User: The target is a bacterial low molecular weight phosphotyrosine protein phosphatase.

Target sequence: MSVSPPTDVLFVCTGNICRSPLAEALLKDYVEKQGLGDRFRISSAGTFALNGNPATRQGQRAARRWGLDLSSHRAREVSRSIMAASDFVLGMTRRHCFELVAQFPEFENRIYLALLFPRRLSREDAEGIDVPDPIGQSERYYTQVLEMMSPALPRILKGLLNEEDR

Starting binder, an 88-residue minibinder: GSREFFERLLRRLEREGLISERLVDRLLELYDESGVEVPERYFERAIRHVEVLPTSEDRRERRFGWSEEALEQAIVDFMRDVFAQFRQ

Predicted starting complex, target first:
Amino acid sequence: MSVSPPTDVLFVCTGNICRSPLAEALLKDYVEKQGLGDRFRISSAGTFALNGNPATRQGQRAARRWGLDLSSHRAREVSRSIMAASDFVLGMTRRHCFELVAQFPEFENRIYLALLFPRRLSREDAEGIDVPDPIGQSERYYTQVLEMMSPALPRILKGLLNEEDR
Amino acid sequence: GSREFFERLLRRLEREGLISERLVDRLLELYDESGVEVPERYFERAIRHVEVLPTSEDRRERRFGWSEEALEQAIVDFMRDVFAQFRQ
Repeated sequence: MSVSPPTDVLFVCTGNICRSPLAEALLKDYVEKQGLGDRFRISSAGTFALNGNPATRQGQRAARRWGLDLSSHRAREVSRSIMAASDFVLGMTRRHCFELVAQFPEFENRIYLALLFPRRLSREDAEGIDVPDPIGQSERYYTQVLEMMSPALPRILKGLLNEEDR
Repeated sequence: GSREFFERLLRRLEREGLISERLVDRLLELYDESGVEVPERYFERAIRHVEVLPTSEDRRERRFGWSEEALEQAIVDFMRDVFAQFRQ
């Protein structure tokens, strides 16, 4: 019974303490509920992260209200090795995608905007597809991040399954 | 201190034509308003990220379609995110 290795999916924001841990937890929970947890290895990192920092307390509280647990999350800075290990890299904003392409141009073809995935980001893409930064804000702002990401999860999973077949 | 170190790094980028004097002023003001102290090694790390952004957009045929002002704002937003991590 041979099993293909899981598809590696990486969410990226700046500090890896607000947006990308929430996106990671959301997609993990979603694929598990679809019975597809074994197919994917989902993680997150930051373009400028202080390694070892926990997710913000407000983010942890917002996640718990959604049945998600970020208590063991520890921030890590993105690196060439992390990028090389990732099949799909999903930036939380256009700026994060730009930073990743600037720093790791050899992996450009793996880099997508999370809310556009699987469509590639183009210069014509409008505002409003970025996941806004809740840092320094109340728990309600973190809930808005969850509310923005959650409807995209079916499309993201469908895109991951279609790209996996190629 | 750390503000002087940051300014020296930014002025180098300005002399190299990578960022404008206006952007240097904006970033120093942002740091002053942040109230945090950033160790020199993190400024060096952050500046290495910043210095490739202008040339990356030009070389990649403006894939992201950013105006000069939008690119400057992206740099400001990145540095705001950096400073926010030292607010503990």

Where is the site?

Reply: It spans the target's loops around Thr14 and Phe48, the helical stretch from Arg94 to Gln103, and residues near Glu108 and Leu121. All structures and outcomes here are computed predictions, not assay measurements.

User: The starting binder is our working design. Does Gln85→Tyr retain, exceed or fall short of its binding?

Reply: It retains predicted binding. Tyrosine trades a hydrogen bond to the target's Phe48 backbone for bonds to Leu50 and Asn53, and reaches Gly15 and Ile17. The extra contacts bring no clear advantage, so Gln85 stays.

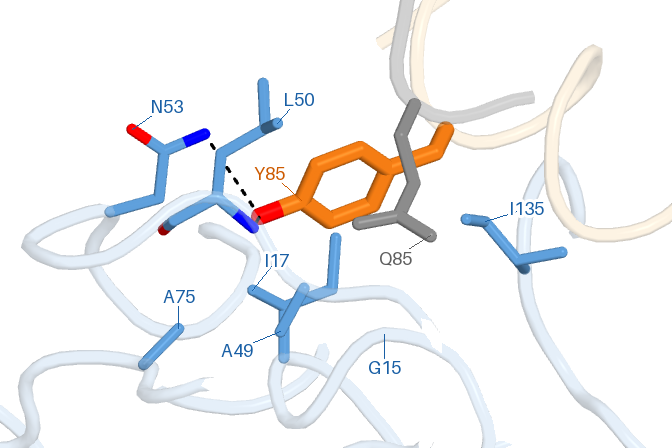
Gln85→Tyr near the target's Ile17, Leu50 and Asn53, with the old side chain gray, the new one orange and target residues blue. Dashes in these pictures mark polar contacts in a single prediction; only those that persist from model to model count as bonds in the text.

User: Does Phe78→Gly gain or lose affinity?

Reply: It loses much predicted affinity. Phenylalanine rests against the target's Thr14 and Phe48, whereas glycine only grazes Arg95. Removing the ring probably leaves a gap and may loosen the binder's helix.

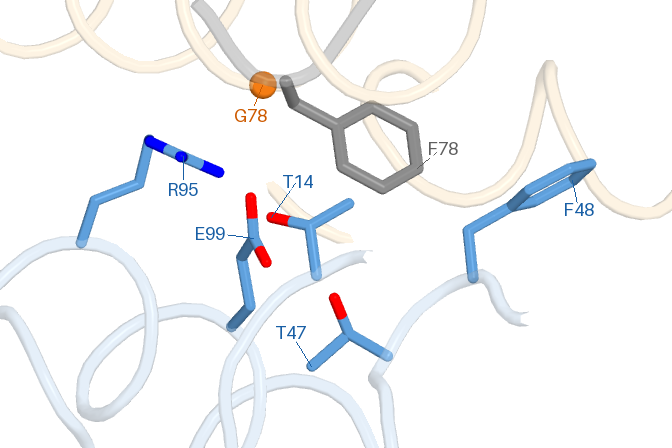
Phe78→Gly with the target's Thr14, Phe48 and Arg95.

User: True or false: His49→Ile changes binding very little.

Reply: False; predicted binding improves. Histidine's hydrogen bond to the target's Thr47 backbone goes, but isoleucine keeps touching Gln103 and adds Phe48. Nonpolar contact with that ring seems worth more than the bond. This candidate becomes the working design.

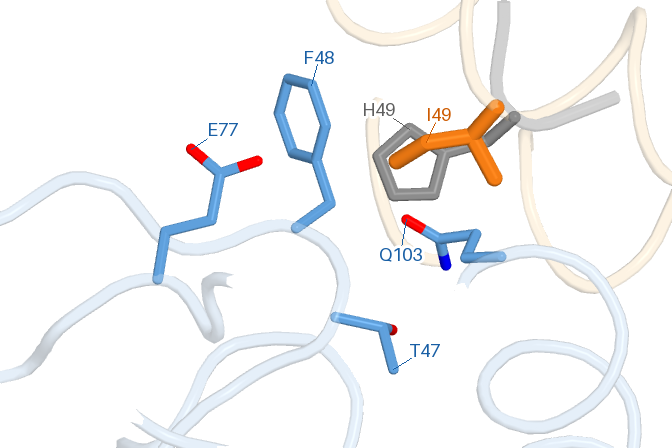
His49→Ile with the target's Thr47, Phe48 and Gln103.

User: How would Tyr42→Asn with Ser56→Ala change engagement?

Reply: They strengthen modelled engagement, and both are kept. Asn42 largely gives up tyrosine's contact with the target's Phe48 and Leu50, while Ala56 adds Phe98 to serine's contact with Ala102. A methyl group plausibly suits that nonpolar patch, but neither mutation can be credited alone.

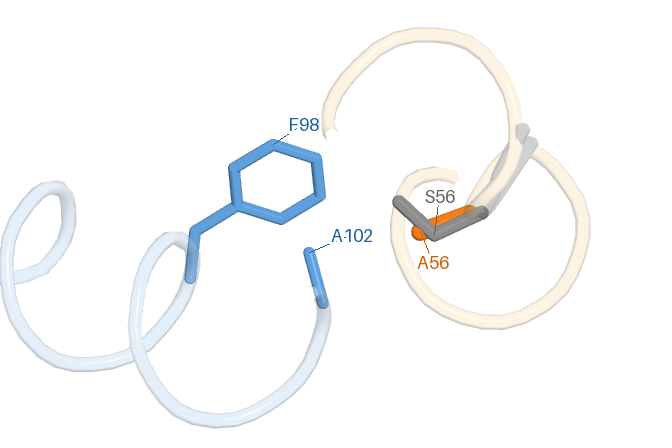
Ser56→Ala beside the target's Phe98 and Ala102.

User: Does Phe78→Tyr with Phe86→Leu match, exceed or fall short of the working design?

Reply: It falls far short in predicted binding. Tyr78 still touches the target's Phe48 and Glu99, and Leu86 keeps Leu50 and adds Phe48, although the binder's Ile49 loses Phe48. The new hydroxyl may fit poorly, but the contacts don't explain so large a drop.

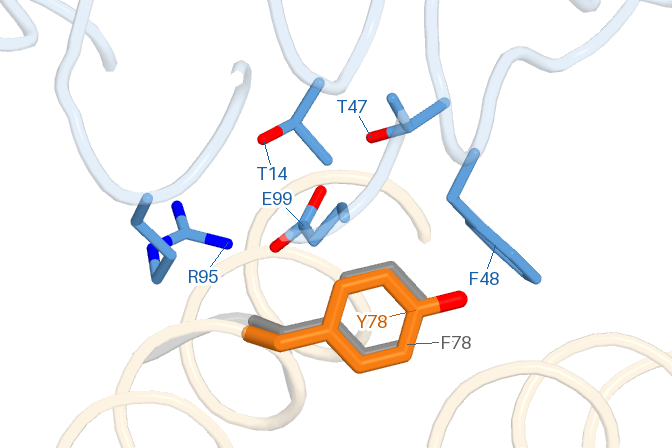
Phe78→Tyr with the target's Phe48 and Glu99.

User: Do Leu71→Asn and Gln85→Tyr together gain or lose affinity?

Reply: Predicted affinity drops sharply. Leucine lies against the target's Phe98, which asparagine hardly reaches. Tyr85 meets Gly15 and Ile17 but forms no hydrogen bonds. Since Tyr85 alone is neutral in the starting binder, the lost leucine packing is the likelier cause.

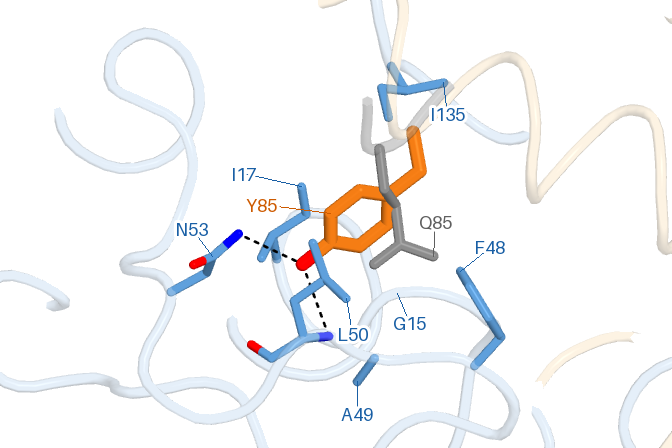
Gln85→Tyr near the target's Gly15, Ile17 and Phe48.

User: True or false: Val52→Ala makes little difference.

Reply: False; predicted binding deteriorates. Both side chains touch the target's Ala102, but alanine offers less surface. The binder's Ala56 and Arg59 also lose contacts, suggesting that valine helps seat this region.

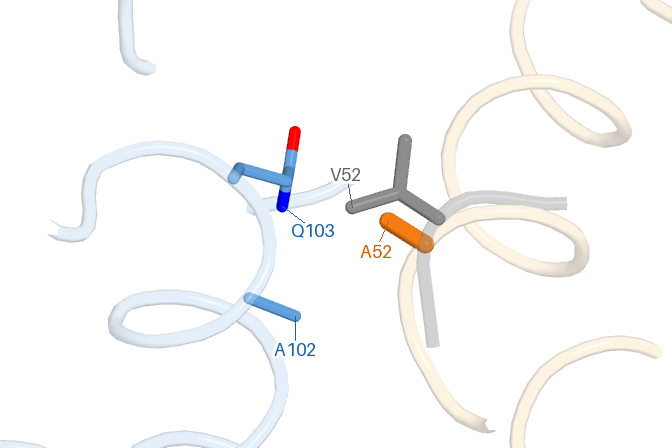
Val52→Ala beside the target's Ala102 and Gln103.

User: How would Gln85→Leu affect engagement?

Reply: Modelled engagement is essentially unchanged. Leucine gives up the hydrogen bond to the target's Phe48 backbone and nestles against Gly15, Ile17, Phe48 and Leu50. The position appears to accept either chemistry, and Gln85 stays.

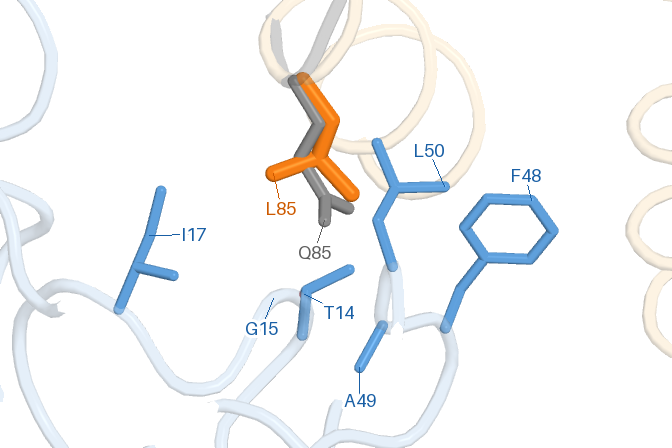
Gln85→Leu among the target's Gly15, Ile17, Phe48 and Leu50.

User: Does Asn42→Val with Phe86→Asp retain, exceed or fall short of the working design's binding?

Reply: It is predicted to fall short. Val42 gains firmer contact with the target's Phe48, but Asp86 loses Leu50 and finds no stable partner. The binder's Asp81 also loses its salt bridge to the target's Arg19. A charge probably suits Leu50 poorly, though either mutation could contribute.

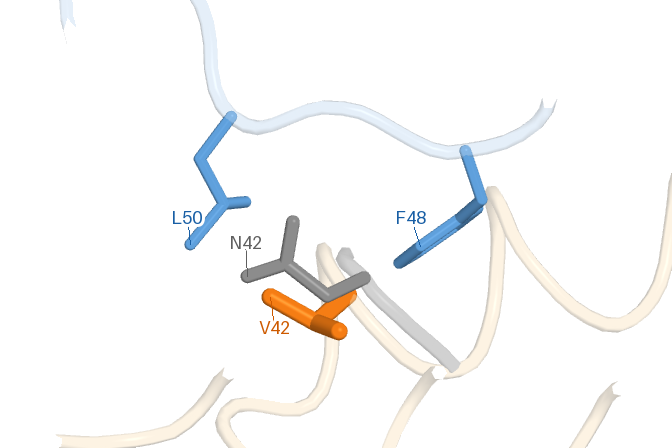
Asn42→Val near the target's Phe48 and Leu50.

User: Is affinity gained or lost with Arg59→Pro and Asp81→Glu?

Reply: Much is lost, in the prediction. Pro59 gives up arginine's salt bridge to the target's Glu108 and its contact with Val101. Glu81 preserves aspartate's bonds to Thr14, Arg19 and Arg95. Proline, which disrupts helices, is the likelier cause.

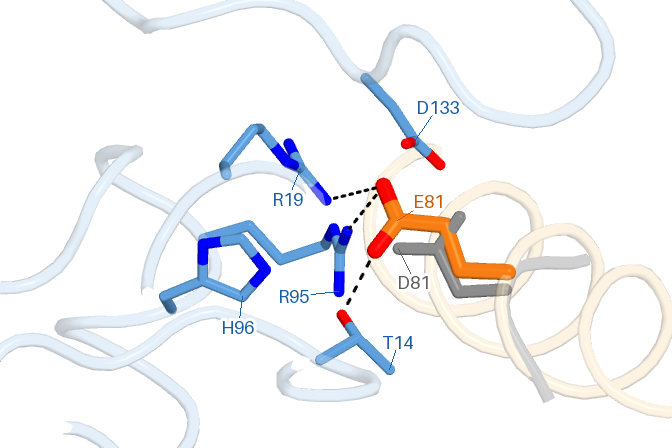
Asp81→Glu with the target's Thr14, Arg19, Arg95 and Asp133.

User: True or false: Arg45→Tyr with Asp81→Ser barely changes binding.

Reply: False; predicted binding deteriorates greatly, and the candidate cannot be placed reliably on the target. In the working design, Arg45 pairs with the target's Glu77, and Asp81 with Arg19 and Arg95. Removing both charges may cost two anchors, but their shares can't be separated.

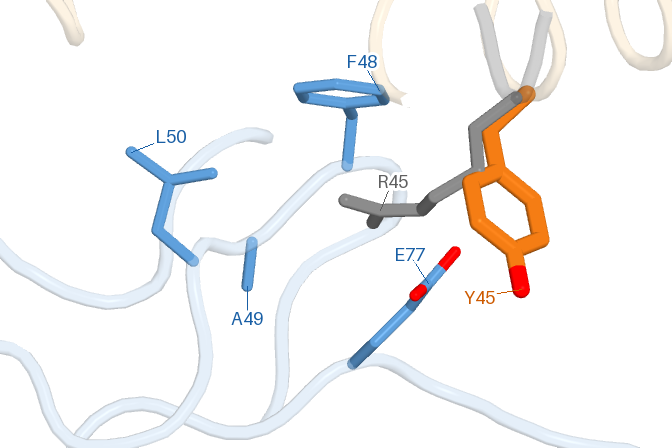
Arg45→Tyr, overlaid on the earlier design's pose, near the target's Phe48, Ala49 and Glu77.

User: How would Arg45→Lys with Phe64→Leu change engagement?

Reply: They greatly weaken modelled engagement. Lysine keeps the salt bridge to the target's Glu77 but loses the hydrogen bond to Ala49's backbone. Leucine keeps Phe98 and Leu121 but loses Arg94 and Cys97. Conserving charge and nonpolar character seems insufficient, so shape probably matters at one or both positions.

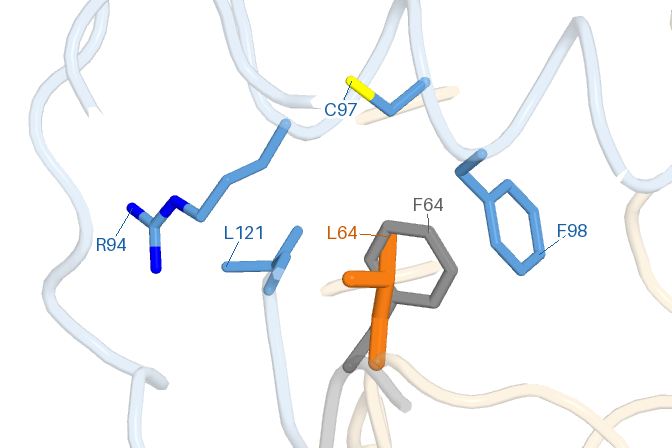
Phe64→Leu among the target's Arg94, Cys97, Phe98 and Leu121.

User: Does Asn42→Ile with Ala56→Leu hold, exceed or fall short of the working design's binding?

Reply: It falls far short in the prediction. Ile42 settles against the target's Phe48, and Leu56 touches Phe98 and Ala102 as alanine does, yet the binder's Arg59 and Phe64 lose contacts. Leucine may be too bulky here, although both nonpolar branched replacements at position 42 also appear only in weaker candidates.

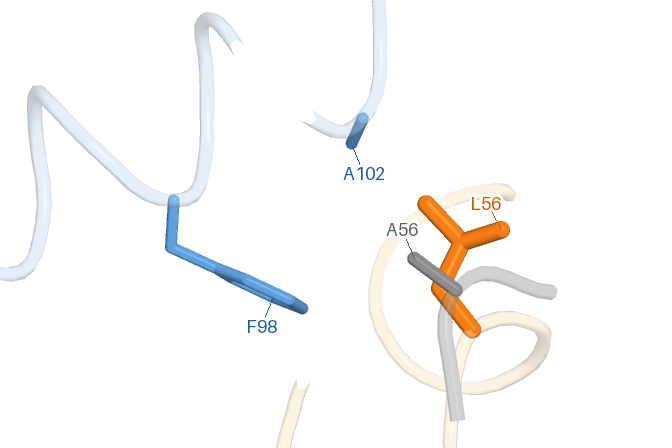
Ala56→Leu beside the target's Phe98 and Ala102.

User: Do Arg63→Ile and Asp81→Glu gain or lose affinity?

Reply: They gain predicted affinity, giving a new working design. Ile63 sheds arginine's salt bridge to the target's Glu108 and its side-chain hydrogen bonds, but lies against Glu108 and Leu121 and keeps the backbone bond to Arg123. It also removes a positive charge near the target's Arg120. Glu81 keeps its polar partners and now touches the like-charged Asp133. Either mutation may help, and this result strengthens the earlier suspicion of Pro59.

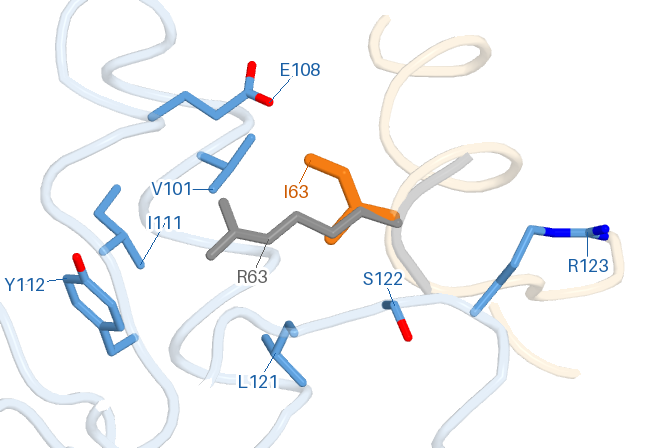
Arg63→Ile with the target's Glu108, Leu121 and Arg123.

User: True or false: Asp77→Ser changes binding very little.

Reply: True, as predicted. Both residues rest against the target's Arg95, and serine adds a hydrogen bond. The negative charge seems dispensable here, but with no clear gain, Asp77 stays.

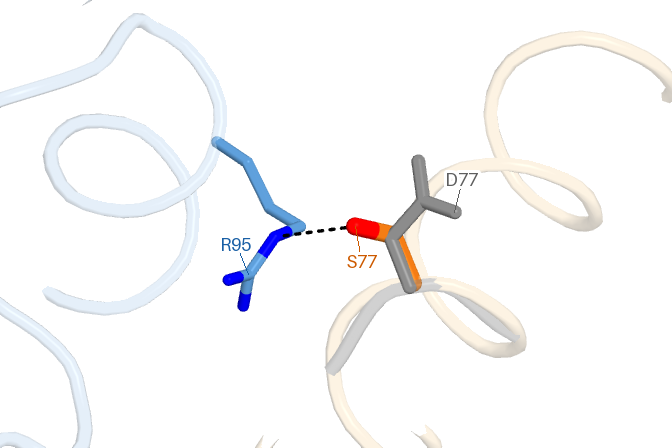
Asp77→Ser beside the target's Arg95.

User: How would Arg59→His alter engagement?

Reply: It leaves modelled engagement about the same. Histidine keeps the target's Val101, loses Pro105 and replaces the Glu108 salt bridge with a hydrogen bond. That bridge therefore looks replaceable, though Arg59 stays.

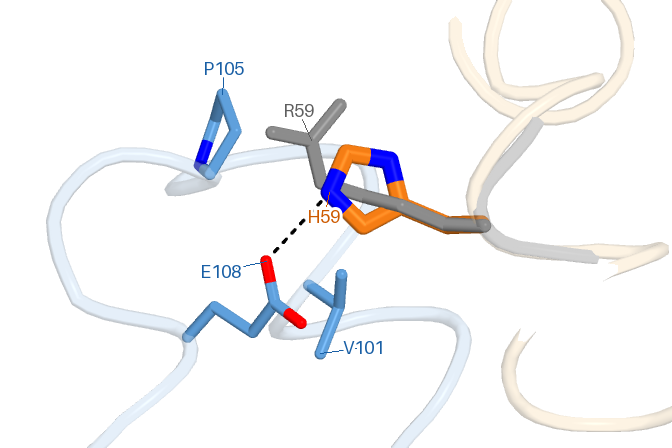
Arg59→His with the target's Val101, Pro105 and Glu108.

User: Which design is best overall?

Reply: The one carrying Tyr42→Asn, His49→Ile, Ser56→Ala, Arg63→Ile and Asp81→Glu. Its predicted binding is far better than the starting binder's, and its interface is modelled with confidence.

Final sequence: GSREFFERLLRRLEREGLISERLVDRLLELYDESGVEVPERNFERAIRIVEVLPTAEDRRERIFGWSEEALEQAIVDFMREVFAQFRQ

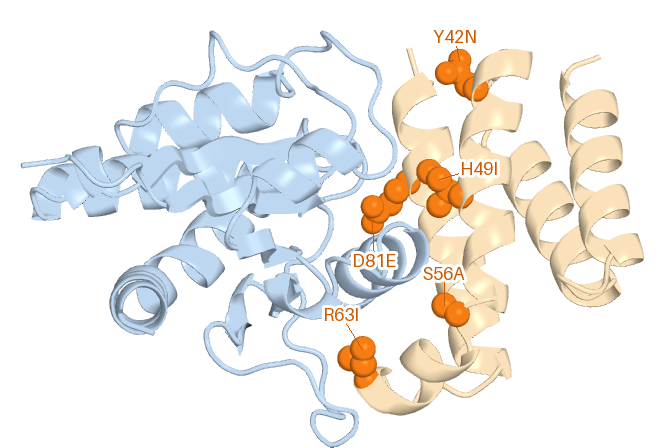
The final complex, with the target pale blue, the binder pale orange and side chains that differ from the start as orange spheres.

User: What does this target want from a binder?

Reply: The predictions favor nonpolar cover for two target rings. Phe48 takes the binder's Ile49 and Phe78, with Phe86 alongside. Phe98 and its neighbors take the binder's Phe64, Trp66 and Leu71, with Val52 and a small Ala56 beside the target's Ala102.

They also favor complementary charges: binder Arg45 facing target Glu77, and an acidic residue at binder position 81 facing target Arg19 and Arg95. Ile63 fares well together with Glu81, while binder positions 59, 77 and 85 tolerate the single substitutions tried.

The clearest things to avoid are removing the ring at binder position 78 and shrinking Val52. Paired mutations suggest, less certainly, avoiding tyrosine at 78, proline at 59, bulk at 56, a smaller residue at 64, polar residues at 71 or 86, and removing the charges at 45 and 81 together.